Refining a minibinder against a Photobacterium ATPase

The target is an ATPase from Photobacterium, possibly just one domain of the full protein. Its modelled binding site is mostly helical and mixes nonpolar patches with charged and polar side chains.

Target sequence: MKIETLRDVLHWTREFHQYLASCLQHGVDENASERAKLLLQYLGEHEQRLVKTLKGFEKGADKNALDTWCYDYLDKNPIHHDIQCESAFSNLEPADIITEIVTLHQQLTELYRYLQSRAESTSSRELLAQMAELEKHEAMLMVHSANRFQDM

The starting minibinder, 93 residues long: SKMKKYYKKVKKKLKKAADKLDDKKLKKKIKKVLDKKPKGVKTDEDYRRYMKKLFTKILRILSDYVGFDDVSDEAAEVLEIIADGNEELVAAD

Computed backbone of the complex, before any changes:
Amino acid sequence: MKIETLRDVLHWTREFHQYLASCLQHGVDENASERAKLLLQYLGEHEQRLVKTLKGFEKGADKNALDTWCYDYLDKNPIHHDIQCESAFSNLEPADIITEIVTLHQQLTELYRYLQSRAESTSSRELLAQMAELEKHEAMLMVHSANRFQDM
Amino acid sequence: SKMKKYYKKVKKKLKKAADKLDDKKLKKKIKKVLDKKPKGVKTDEDYRRYMKKLFTKILRILSDYVGFDDVSDEAAEVLEIIADGNEELVAAD
Repeated sequence: MKIETLRDVLHWTREFHQYLASCLQHGVDENASERAKLLLQYLGEHEQRLVKTLKGFEKGADKNALDTWCYDYLDKNPIHHDIQCESAFSNLEPADIITEIVTLHQQLTELYRYLQSRAESTSSRELLAQMAELEKHEAMLMVHSANRFQDM
Repeated sequence: SKMKKYYKKVKKKLKKAADKLDDKKLKKKIKKVLDKKPKGVKTDEDYRRYMKKLFTKILRILSDYVGFDDVSDEAAEVLEIIADGNEELVAAD
């Protein structure tokens, strides 16, 4: 997918979280640790909730914000991931699973804050702020919930 | 309207959750944002947009006081109300 506008960035983000949810579910099937399976199931469900929210934000966002050109800010730092579902979560312990999820969310938070720093319109800055805060705070919820799994 | 009723409900939930926060400055900032009356907000779509902005403002304020590995149960309650709220705002789109 070629990324030219903020619409493309949001679409990529939604697709990435959908892929991540699928990888977490694959980890539930493959991980030997029952405790890790419970965490993976929770995180997968949380990522699926986030996909629905992102789809709604993409659909309902200001059209002028979505059509904002951003290719020039990303051509030297293309958006990508190299997660492979077969191995991503199959052998990780719970602490490493949550570290991976947080790292991915932090990378997206920083992407949206970087784009926000370049945005010239109020509607673009508002959209990008919404996306950055969404990514950050969903990860904060996941960390809080992961800590509670220690008590199970 | 449906979204106006929901706004009043989520505002009440957020005020109640904010009252449980230990940090007085954080509590005051969140309640100040919640106490502002929506200006020019009439339709269900107006309320959806207003609430998205409201939630983002609260999350920005919260970000100044909590980190990834320092989220109290009280802060998590605020985060969960907002997460549930965002899902509700897009469910009817």

All structures and binding effects here are inferred by computation, not observed in experiments.

The binder meets the target through helix 3, helix 4 and the loop between them. Each candidate is made from, and compared with, the best design so far, called the reference. Target residues are always labelled as such; all others belong to the binder.

The first candidate is K53M+E80K+N86S. In helix 3, K53 forms a salt bridge with target E126; in helix 4, E80 forms one with target R49 and N86 rests against target F57. The variant's predicted grip is far looser than before, and the starting design remains the reference. No reliable bound arrangement emerges. Removing two charge pairs, and putting a positive charge opposite an arginine, may be responsible.

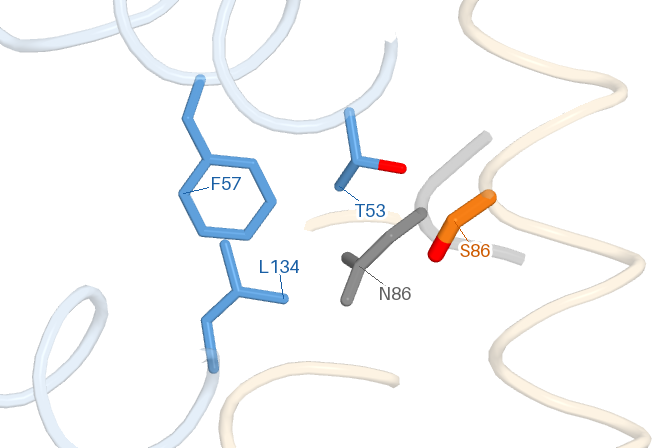
N86S beside target T53, F57 and L134, with the old side chain gray, the new one orange and target residues blue. Dashes in these pictures mark polar contacts in a single prediction; the text follows the consensus of the predictions, so the two can differ.

Next comes K52Y+L62W+E87R. In helix 3, K52 lies against target F57 and L62 grazes target H137, while E87 in helix 4 pairs with target R49. In predicted binding, this set roughly matches the reference, and it is not kept. The binder sits differently, with Y52 against target V102, T103 and Q106, and neither W62 nor R87 in lasting contact. The tie therefore says little about how these residues suit the original arrangement.

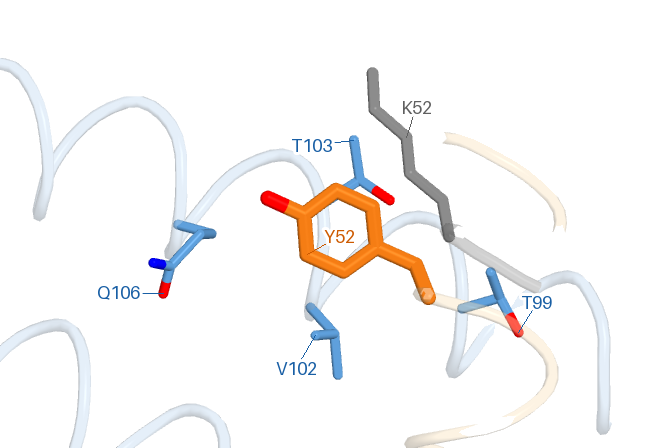
K52Y with target T99, V102, T103 and Q106, the old binder overlaid on the new pose.

V90G removes a helix 4 side chain that presses on target G56. It yields a binder expected to grip more firmly, which becomes the reference. G90 only brushes target K52 and G56. Elsewhere, binder K52 gains a hydrogen bond to the backbone of target G56, E87 reaches target K52, F68 trades target K136 for target V143, and N86 leaves target F57. Losing the branched valine may let the binder settle more comfortably.

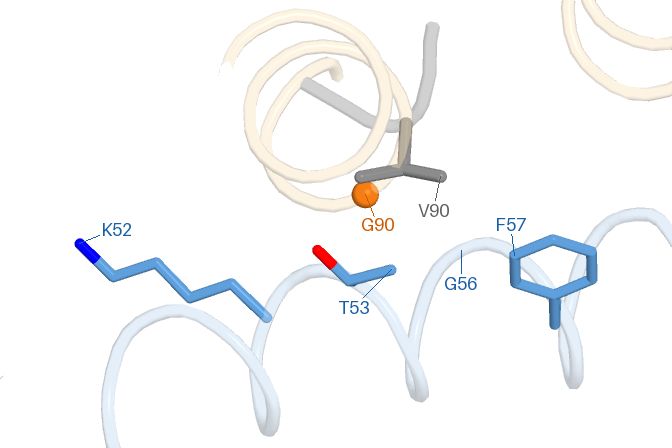
V90G with target K52, T53, G56 and F57.

S72T+D73E+A83I alters the loop and helix 4. S72 skims target H144, D73 hydrogen-bonds to it, and A83 lightly touches target R49, T53, E138 and L141. The modelled grip is much looser than before, so the set is dropped. The binder cannot be placed with confidence. Isoleucine may crowd the partly polar space around position 83, though either of the other mutations could be to blame.

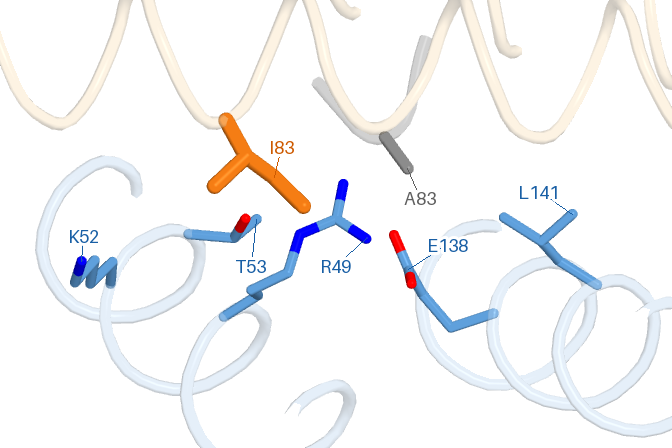
A83I with target R49, K52, T53, E138 and L141, the variant overlaid on the earlier pose.

R60Q+D69L+E87D changes three charged residues. R60 in helix 3 pairs with target E133, D69 in the loop grazes target V143, and E87 bridges to target R49 and K52, with a backbone hydrogen bond to target T53. The set is predicted to underperform the reference badly and is discarded. Its docking is uncertain. Neutral glutamine cannot form a salt bridge, and the shorter aspartate may not reach the glutamate's partners.

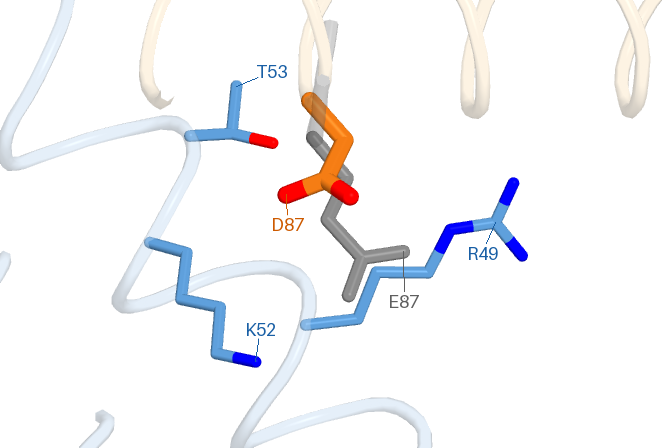
E87D with target R49, K52 and T53.

S72L replaces only the loop serine that skims target H144. The resulting binder is computed to grip far less firmly, so serine stays. No dependable complex is found, and the slight original contact does not explain the loss. Serine just before a helix often caps it, so S72 may stabilize the start of helix 4 in a way leucine cannot.

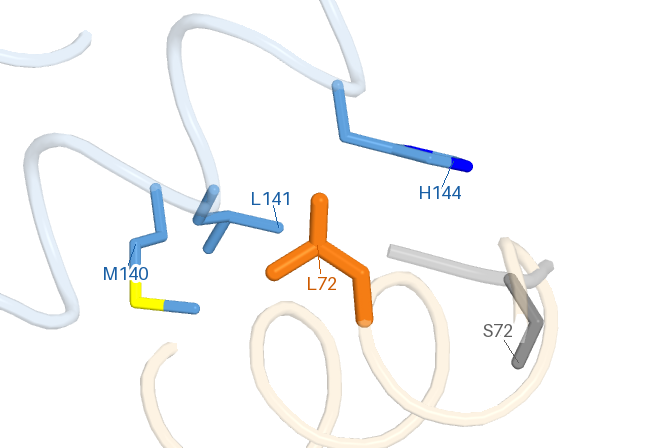
S72L with target M140, L141 and H144, the variant overlaid on the earlier pose.

In L79G+N86D+D93F, the helix 4 residues L79 and N86 start out against target H137 and L141 and target T53, respectively, while the terminal D93 lies on target K59. The predicted grip is far looser, and the reference stands. The new contacts cannot be read reliably. Glycine at 79 removes a nonpolar contact and may weaken the helix, although its effect is not isolated.

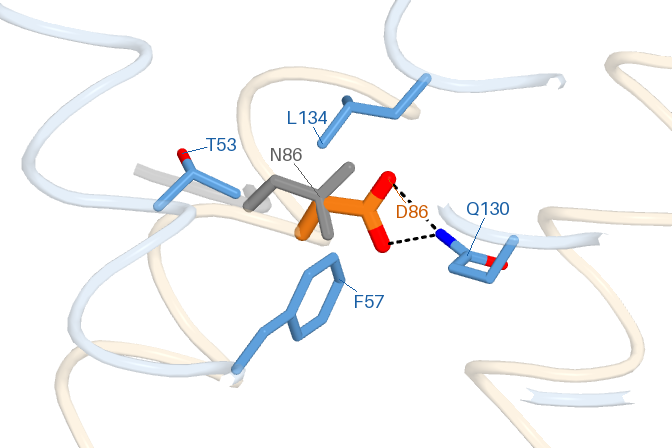
N86D with target T53, F57, Q130 and L134.

A83S adds a hydroxyl to the alanine lying near target R49, T53, E138 and L141. In predicted binding it outperforms the reference, and it is carried forward with V90G. S83 hydrogen-bonds to target R49 and E138, while E80 loses its salt bridge to target R49. Serine seems to satisfy these polar neighbours while adding very little bulk.

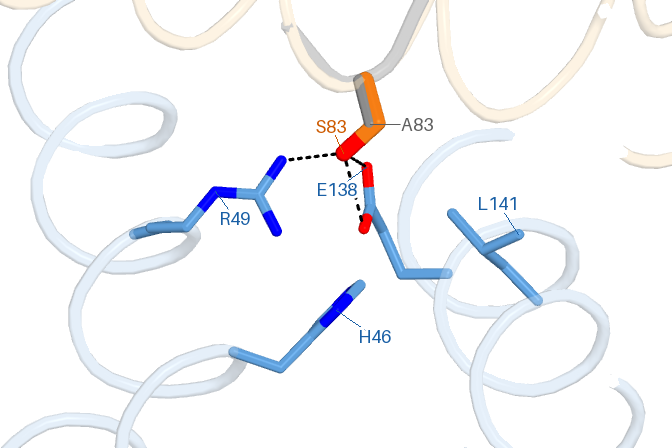
A83S with target H46, R49, E138 and L141.

A92I enlarges a tail residue that has no persistent contact with the target. It yields a binder expected to grip about as firmly as the reference, and it is not adopted. I92 finds no stable partner either, which probably explains the tie. Elsewhere, F68 picks up target Q106 and E87 loses its salt bridge to target R49.

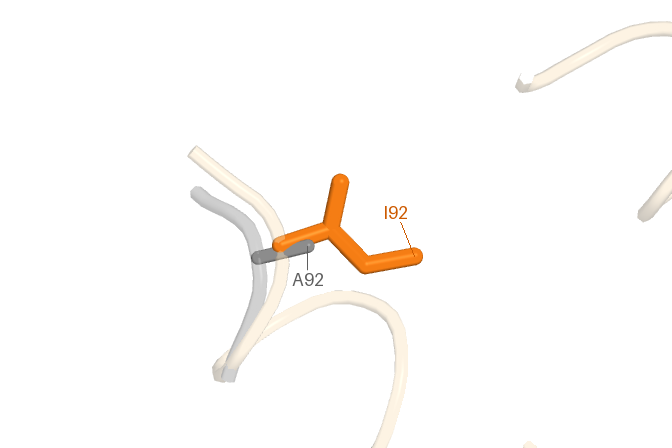
A92I, with no target residue near enough to draw.

V66M+F68L+D73Y reworks the loop and the start of helix 4. V66 touches target M140, F68 nestles among target V102, A139, M140 and V143, and D73 hydrogen-bonds to target H144. The computed grip is much looser, and the set is dropped. M66 still meets target M140, but L68 contacts target Q106, A139 and M140, giving up target V102 and V143. Y73 lies against target H144 and R148 without the hydrogen bond. Although helix 4 gains contacts with target H137, L59 and S63 lose their hydrogen bonds to it, and S63 another to target K136. Reshaping the loop may thus unsettle helix 3 as well.

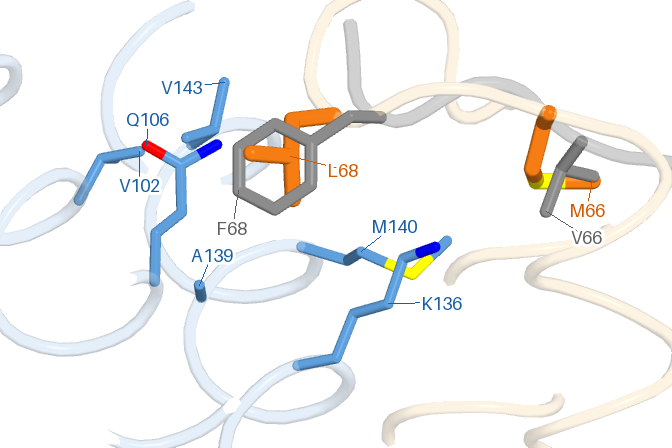
F68L and V66M with target V102, Q106, K136, A139, M140 and V143.

K53D+R60N+S83G follows. K53 now only grazes target E126 and Q130, R60 leans on target E133, and S83 bonds to target R49 and E138. Predicted binding falls far below that of the reference, which stays. No trustworthy pose results. Plausibly, helix 3 becomes less suited to the acidic surface opposite it, while helix 4 loses a useful hydroxyl.

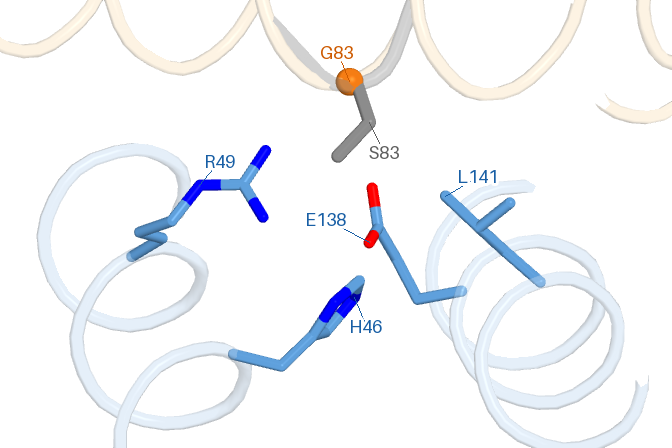
S83G with target H46, R49, E138 and L141, the variant overlaid on the earlier pose.

K52F replaces the binder lysine that touches target F57 and hydrogen-bonds to the backbone of target G56. It yields a binder modelled to grip far less firmly, and the reference is unchanged. The variant has no well-defined placement. In this background, the ring may fail to make up for the lost hydrogen bond.

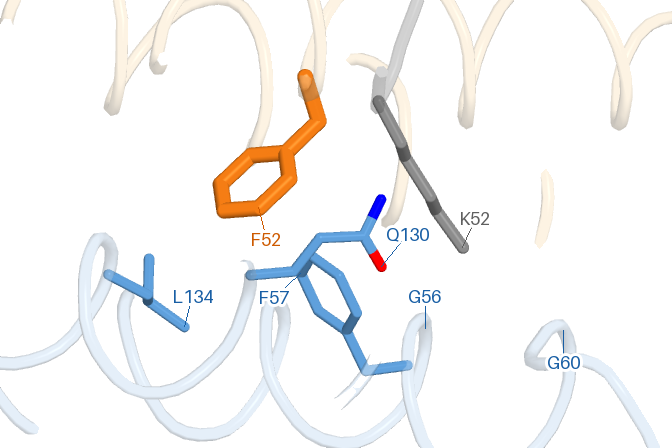
K52F with target G56, F57, G60, Q130 and L134, the variant overlaid on the earlier pose.

N86F puts a ring where asparagine rests on target T53. The variant's predicted grip is far looser than before, so it is set aside. F86 reaches target T53, F57 and L134, seemingly good company for a nonpolar side chain. These contacts do not explain the loss.

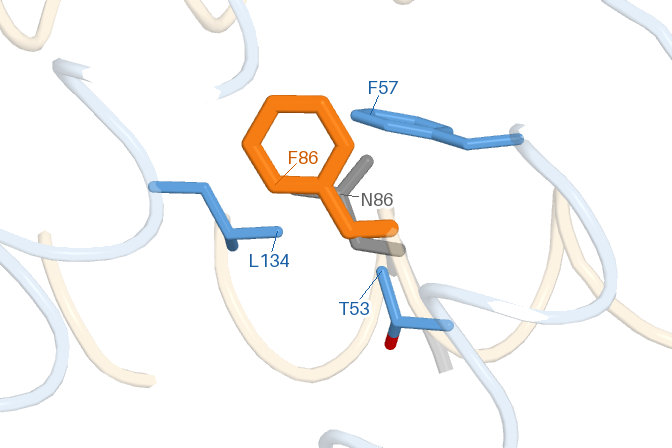
N86F with target T53, F57 and L134.

K52F+L59Y+N86F joins those two mutations to a third in helix 3. K52 meets target G56 and F57, N86 meets target T53, and L59 lies against target E133 and H137, with a backbone hydrogen bond to the histidine. The set is predicted to outperform the reference, and all three mutations are carried forward.

F52 covers target F57, G60, A61 and Q130. Y59 keeps the leucine's contacts and adds target L134, and F86 again touches target T53, F57 and L134. R60 gains a salt bridge to target E126, and R48 approaches target K59 despite their like charges, while the links from S63 to target K136 and from E87 to target R49 disappear. The rings may fit as a group around target F57 and L134, which would explain why each phenylalanine fares poorly alone. L59Y is not tested by itself, so its share is unknown.

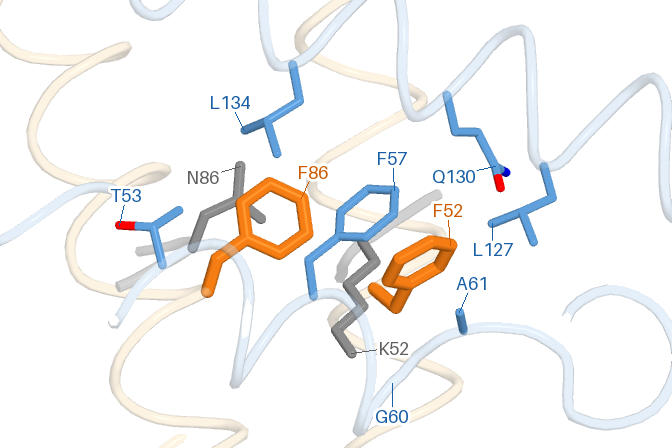
K52F and N86F with target T53, F57, G60, A61, L127, Q130 and L134.

L89K places a charge where a helix 4 leucine covers target G56. This binder is expected to grip much less firmly, so leucine stays. K89 merely brushes target G60, while F52 loses target A61 and E80 loses target L141. Glycine leaves a flat patch on the target helix, which leucine probably covers better than lysine does.

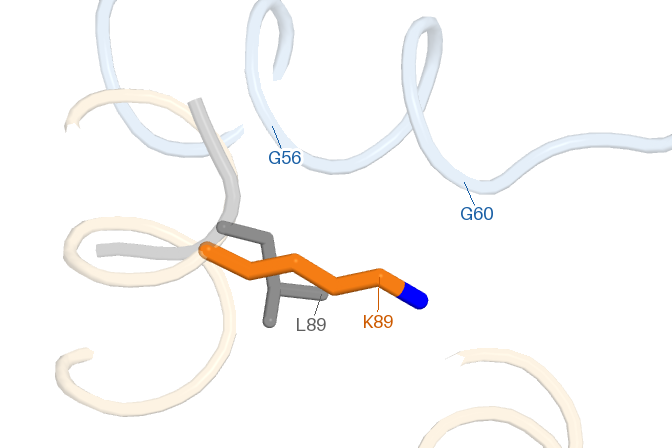
L89K with target G56 and G60.

F52K+Y59L+S83A restores three starting residues. In the reference, F52 spans target F57, G60, A61 and Q130, Y59 meets target E133, L134 and H137, and S83 bonds to target T53 and E138. The predicted grip is far looser, and the reference holds. Binder K52 and A83 make only glancing contacts, L59 keeps just target H137, and D73 loses a salt bridge to target R148, although E87 gains contacts. As with N86F alone, F86 lacks its aromatic companions, but the missing serine hydroxyl may also matter.

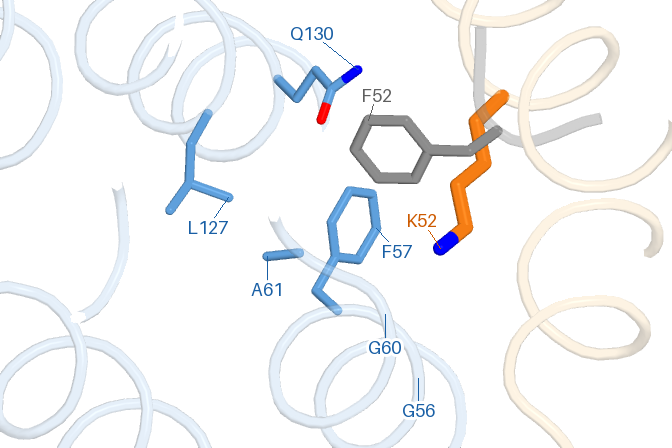
F52K with target G56, F57, G60, A61, L127 and Q130.

The best design overall is K52F+L59Y+A83S+N86F+V90G. It is predicted to bind far better than the start, and its interface is modelled with confidence.

Final sequence: SKMKKYYKKVKKKLKKAADKLDDKKLKKKIKKVLDKKPKGVKTDEDYRRYMFKLFTKIYRILSDYVGFDDVSDEAAEVLEIISDGFEELGAAD

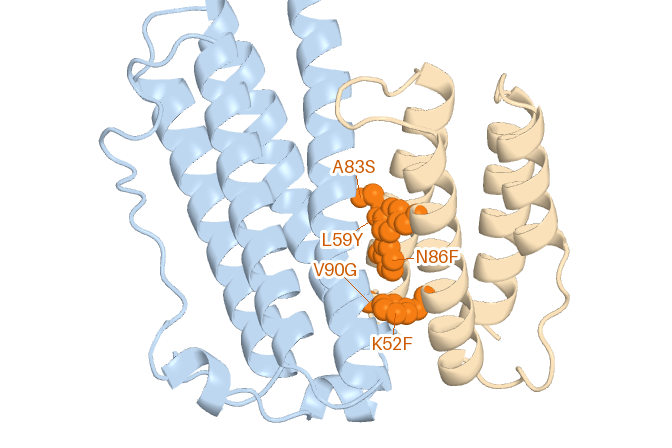
The final complex, with the target pale blue, the binder pale orange and side chains that differ from the start as orange spheres.

The predictions favor aromatic residues at binder positions 52, 59 and 86, introduced together around target F57 and L134. Along helix 4 they favor a small hydrogen-bonding serine at 83 facing target E138, with leucine at 89 and glycine at 90 near target G56. Serine at 72 is preferred to leucine despite its slight contact.

Other preferences are less certain because they rest on combined mutations: F68 on the nonpolar patch around target M140, L79 against target H137, a positive R60 facing target E126 and E133, and a negative D73 beside target H144 and R148. The predictions argue against a lone phenylalanine at 52 or 86 and lysine at 89 and, more tentatively, against bulk at 83, glycine at 79 and removing several complementary charges at once.